Minibinder variants against Bradyrhizobium heme oxygenase

A binder at this site on heme oxygenase from Bradyrhizobium faces a surface of mixed chemistry. Helices present aromatic and aliphatic side chains among lysines and arginines, so the problem is to cover nonpolar surface while leaving each charge with water or a partner. All structures and outcomes here are computed predictions, and none comes from an experiment.

Target sequence: MLVGASDVTRHVGRSSSGLRERLRDATSDAHRELDAQLSAFDLTGVSGYRRFLHASAGALLPLEAALADAGVDGIFPDWPERSRSAAIATDLDRLGASAAAMVSVPPLTRSGVFGTMYVLEGSRLGAKFLLKTVADAADPRIGAATLYLRHGTGKRLWQNFLSKLESEVCDEIEVIAAARIAFAAFEQAADRA

Starting minibinder, 63 residues: MEEDILAILRDAFPGAPEEEIQRMFRKFLRVLREHGVTPEQFFRAGNFLLAFPLFPDDLQPPD

Each step makes one mutation in the reference, the best binder so far, and is ranked against it. The starting design is the first reference, and a mutation is carried forward only if it ranks better.

1. p.Phe42Ala ranks about the same as the reference. Phe42, in the binder's third helix, rests against target Phe129, whereas alanine has no lasting contact and the binder shifts. This aromatic pairing appears dispensable.

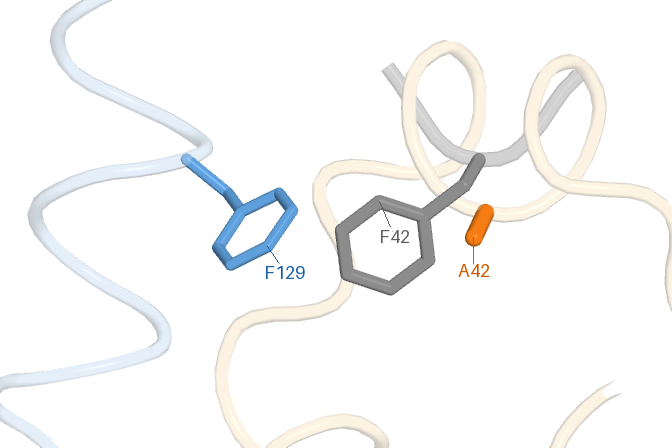
Close-up of p.Phe42Ala with target Phe129, showing the old side chain in gray, the new one in orange and the target in blue. These views use one predicted model apiece and draw its polar contacts as dashes; a bond that most other predictions lack is treated as absent in the text.

2. p.Phe55Met leaves the ranking essentially unchanged. This loop position trades target Leu125 for target His31. As the binder moves, its Phe48 leaves target Leu38 and Ser123, and its Phe52 leaves target Phe183. A flexible hydrophobic side chain seems an adequate substitute in this arrangement.

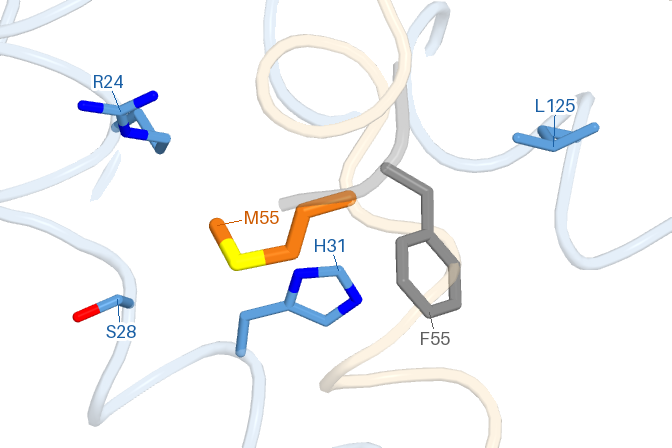
The p.Phe55Met site with target Arg24, Ser28, His31 and Leu125.

3. With p.Phe48Met, the design ranks level with the reference. The loop phenylalanine covers target Leu38, Ser123, Gly126 and Leu130; methionine retains Ser123 and adds a backbone hydrogen bond to target Asp35. In the altered pose, binder Phe55 reaches target Trp158, while binder Asp57 loses its hydrogen bond to target Tyr118. Gains and losses may cancel.

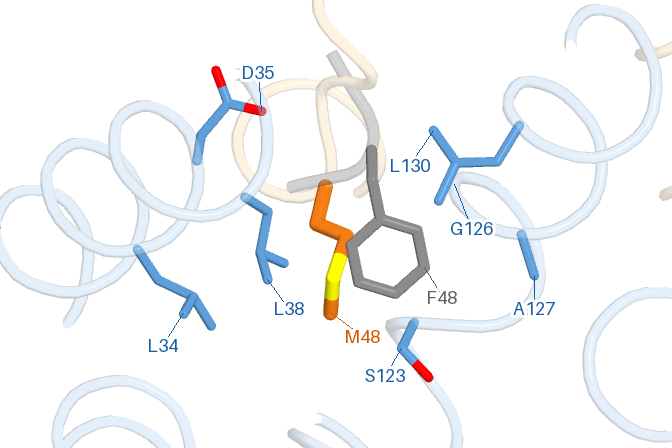
The p.Phe48Met site with target residues including Asp35, Leu38, Ser123 and Leu130.

4. p.Pro53Tyr makes no appreciable difference to the ranking. The loop proline lies against target His31 and Tyr118, and tyrosine against His31 and Ser28. The larger ring exchanges one neighbor for another without evident benefit.

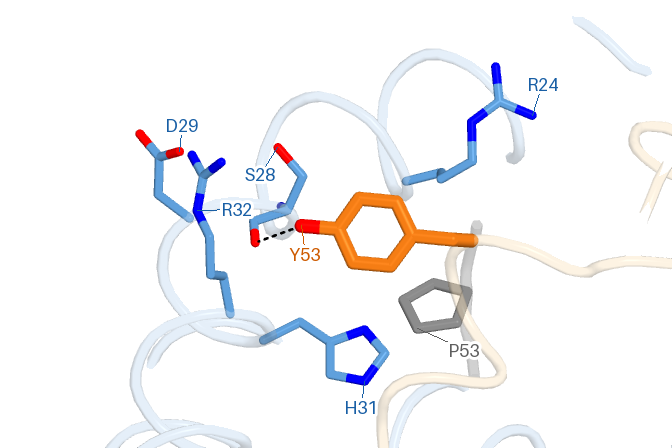
p.Pro53Tyr near target Ser28, His31 and Arg32, with the old binder overlaid on the new pose.

5. p.Leu49Arg ranks far better and becomes the reference. The loop leucine contacts target His31, Leu34 and Asp35, with backbone hydrogen bonds to His31 and Asp35; arginine only grazes target Ser39. The binder repositions, separating its Phe48 from target Ser123 and its Phe52 from target Gly122 and Phe183. These losses do not explain the gain. Possibly arginine's preference for water favors another loop arrangement, since binder Phe55 now sits against target His31, Tyr118, Val119 and Gly122.

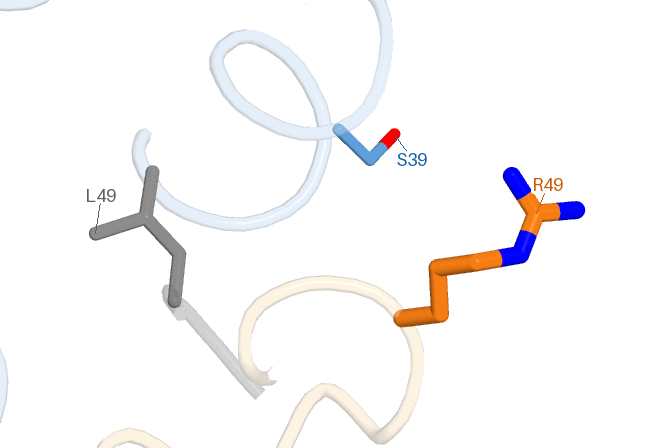
p.Leu49Arg near target Ser39, with the old binder overlaid on the new pose.

6. p.Leu54His ranks worse than the new reference. Leucine, in the same loop, lightly brushes target Gly122, Leu125 and Gly126, while histidine lies against target Arg24 instead. The more polar ring may be less suited to that nonpolar stretch of helix.

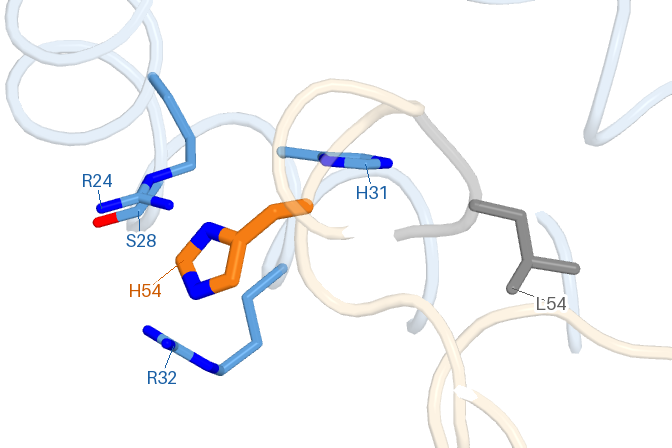
p.Leu54His near target Arg24, Ser28, His31 and Arg32, with the old binder overlaid on the new pose.

7. The p.Phe55Pro variant ranks worse. The loop gives up its aromatic contact with target His31, Tyr118, Val119 and Gly122, and proline meets target Arg24 in a changed pose. Methionine is tolerated in step 2, though in an earlier arrangement, so proline's short reach or rigid backbone may be the trouble.

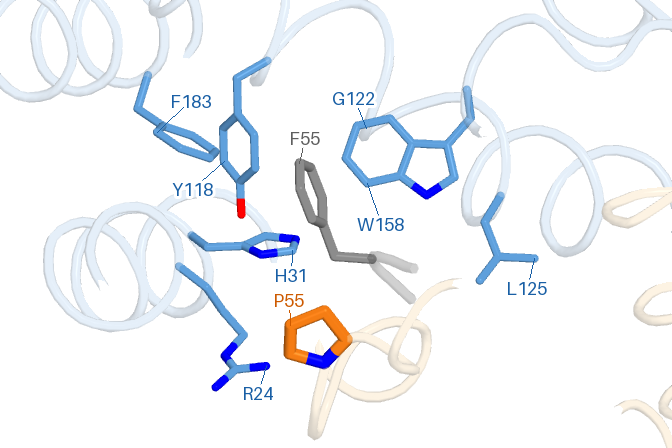
The p.Phe55Pro site with target residues including Arg24, His31, Tyr118 and Gly122.

8. p.Phe13Arg ranks far worse. In the loop after the binder's first helix, phenylalanine covers target Leu125, whereas arginine lies along target Gln159. The binder moves, and its Asp11 gains a hydrogen bond to the backbone of target Gly154. However, binder Ile5 loses target Phe129, and binder Asp57 loses its packing with target Arg24 and hydrogen bond to target Tyr118. A charge at this nonpolar contact probably unsettles the wider interface.

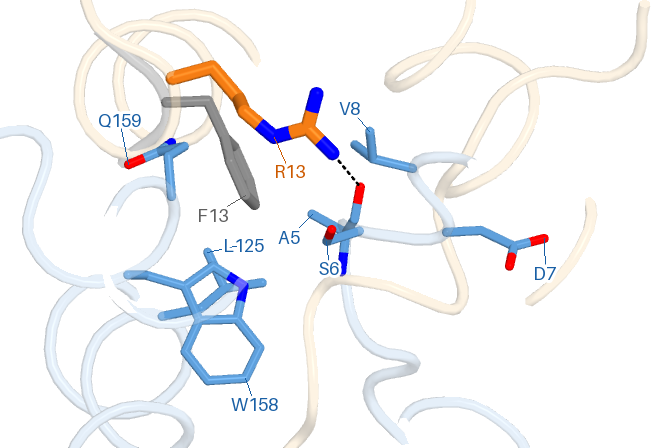
The p.Phe13Arg site with target residues including Leu125, Trp158 and Gln159.

9. With p.Ile5Met, the design ranks far worse. Isoleucine in the first helix presses against target Phe129; methionine finds no stable partner, and binder Asp57 also stops packing against target Arg24. Both side chains are hydrophobic, which suggests that the compact, branched shape matters.

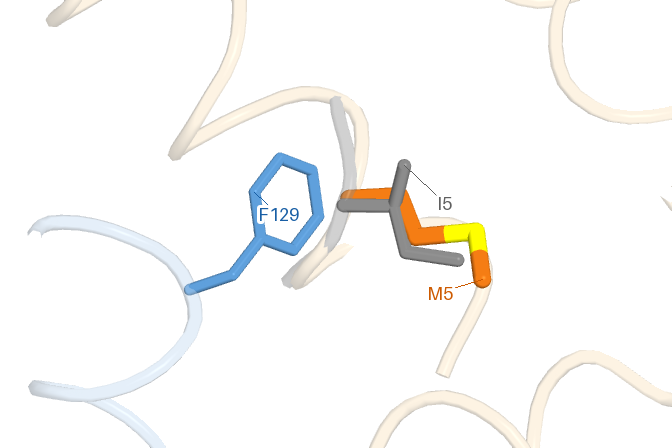
The p.Ile5Met site with target Phe129.

10. p.Phe48Val ranks on a par with the reference. The ring's contacts with target Leu38, Ser39, Phe52 and Leu130 disappear, and valine makes no persistent ones. Others may compensate: binder Leu50 takes up target Leu130 and a backbone hydrogen bond to Ser39, while binder Phe13 reaches target Trp158.

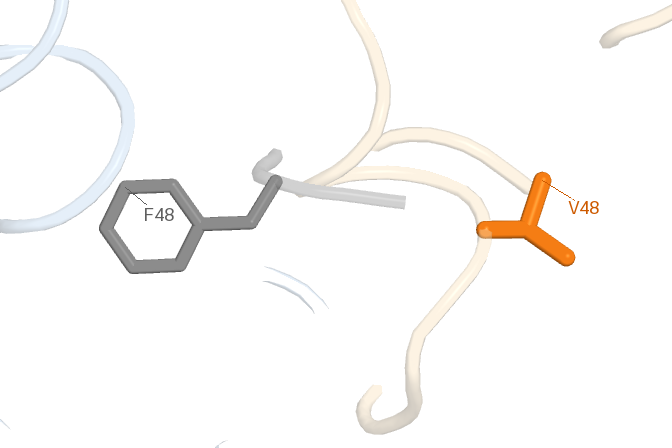
p.Phe48Val, with the old binder overlaid on the new pose and no target residue near enough to draw.

11. p.Leu59Val ranks worse. Leucine in the fourth helix only skims target Leu125, and the shorter valine has no regular contact. Binder Phe52 gains target Gly122, but binder Asp57 loses its hydrogen bond to target Tyr118, so the cost may be indirect.

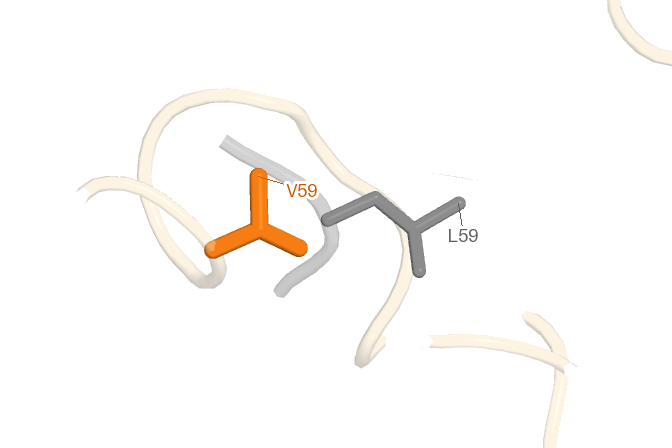
p.Leu59Val, with the old binder overlaid on the new pose and no target residue within drawing range.

12. The p.Ile8Asn design ranks far worse. Isoleucine in the first helix lies against target Lys128 and Phe129. The variant cannot be placed reliably on the target, so its contacts are unknown. A small polar amide is presumably a poor match for the target's aromatic ring and the hydrocarbon part of its lysine.

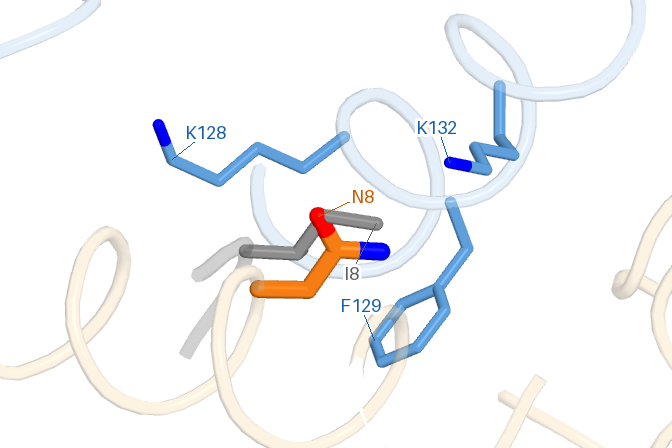
The p.Ile8Asn site with target Lys128, Phe129 and Lys132.

13. p.Ala12Ile ranks far worse. Alanine, at the end of the first helix, touches target Lys128 and makes a backbone hydrogen bond to target Gln159. Isoleucine keeps Lys128 and adds target Leu125, but the binder is displaced, losing that bond and the one between its Asp57 and target Tyr118. The space probably suits only a small side chain.

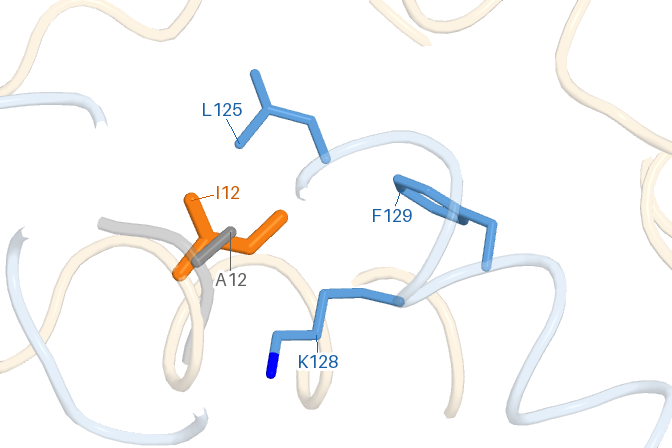
The p.Ala12Ile site with target Leu125, Lys128 and Phe129.

14. p.Pro14Ile ranks better and joins Arg49 in the reference. Isoleucine preserves the loop proline's contacts with target Gly154 and Arg156, including the backbone hydrogen bond to Arg156, and adds target Lys155. Binder Phe13 gains target Trp158, although binder Ala12 loses its bond to target Gln159. A larger side chain on a freer backbone may fit this target loop more closely.

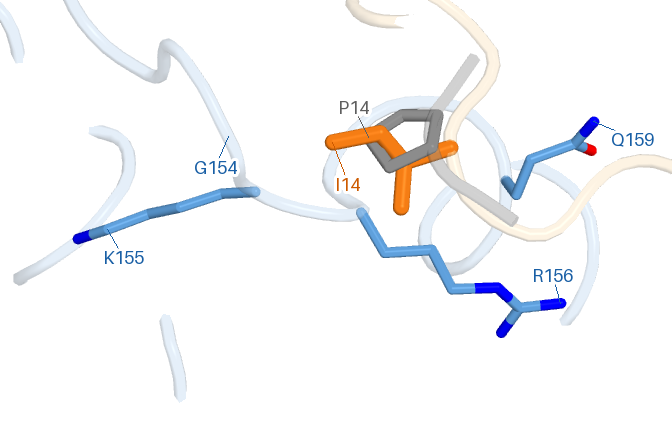
The p.Pro14Ile site with target Gly154, Lys155, Arg156 and Gln159.

15. With p.Pro61Ala, the design ranks better, and the mutation is carried forward. Proline in the binder's tail has no sustained contact, while alanine meets target Arg24. Binder Asp58 now also nestles against Arg24, and target Trp158 gains packing from binder Asp57 and a hydrogen bond from binder Gln60. Binder Ile14 loses its backbone bond to target Arg156. Removing proline's constraint may let the neighboring helix settle onto the target.

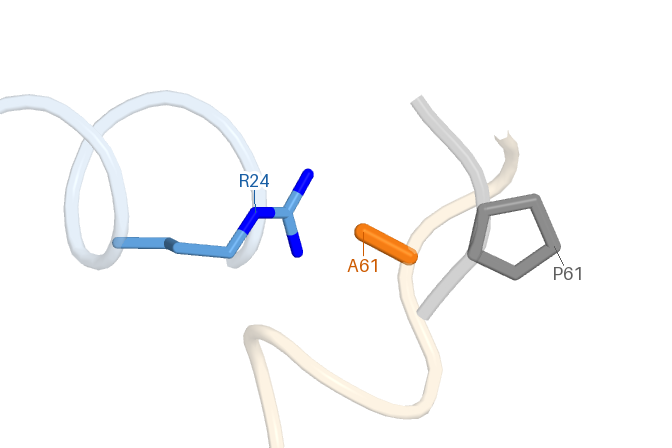
p.Pro61Ala near target Arg24, with the old binder overlaid on the new pose.

16. p.Ala51Ser ranks much the same as the reference and is not kept. The loop alanine has no consistent partner, while serine touches target Arg32. No hydrogen bond accompanies the contact, which may be why it adds little.

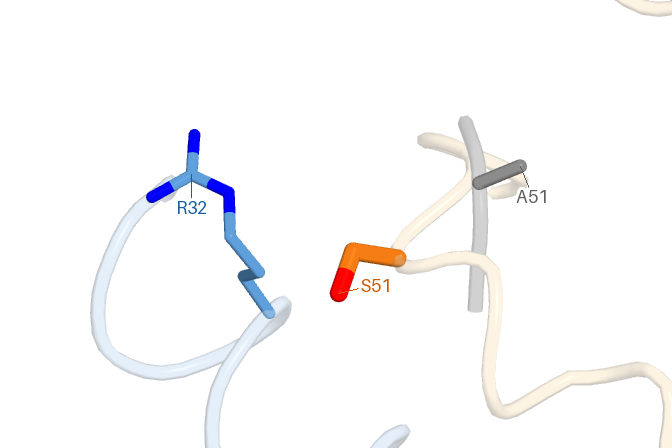
The p.Ala51Ser site with target Arg32.

The best design overall is p.Pro14Ile + p.Leu49Arg + p.Pro61Ala. It ranks far better than the start, and its interface is predicted with confidence.

Final sequence: MEEDILAILRDAFIGAPEEEIQRMFRKFLRVLREHGVTPEQFFRAGNFRLAFPLFPDDLQAPD

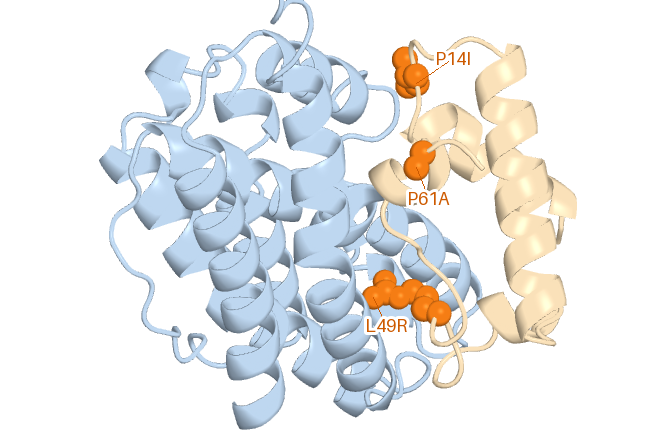
The final complex, with the target in pale blue, the binder in pale orange and side chains that differ from the start as orange spheres.

The predictions favor a closely fitted nonpolar face against target Leu125, Lys128, Phe129 and Trp158. On the binder, this means branched hydrophobic residues at positions 5 and 8, a small residue at 12 and phenylalanine at 13. Isoleucine at 14 extends the face onto the target loop from Gly154 to Arg156. Binder Asp4 and Asp11 form modelled salt bridges with target Lys132 and Lys128, though no step tests them.

Across the site, the predictions favor a large hydrophobic residue at binder position 55, against target His31, Tyr118 and Phe183, with leucines at binder positions 54 and 59. Binder Asp57, also untested, pairs with target Arg20 and Arg24 and hydrogen-bonds to target Tyr118. Loss of that hydrogen bond accompanies several worse variants, but also a neutral one. Arginine is preferred to leucine at binder position 49 and alanine to proline at 61, perhaps for how they let the chain settle, while positions 42, 48, 51 and 53 tolerate the mutations tried. The changes to avoid in the binder are polar or charged residues at 8, 13 and 54, bulk at 12, methionine at 5, proline at 55 and valine at 59.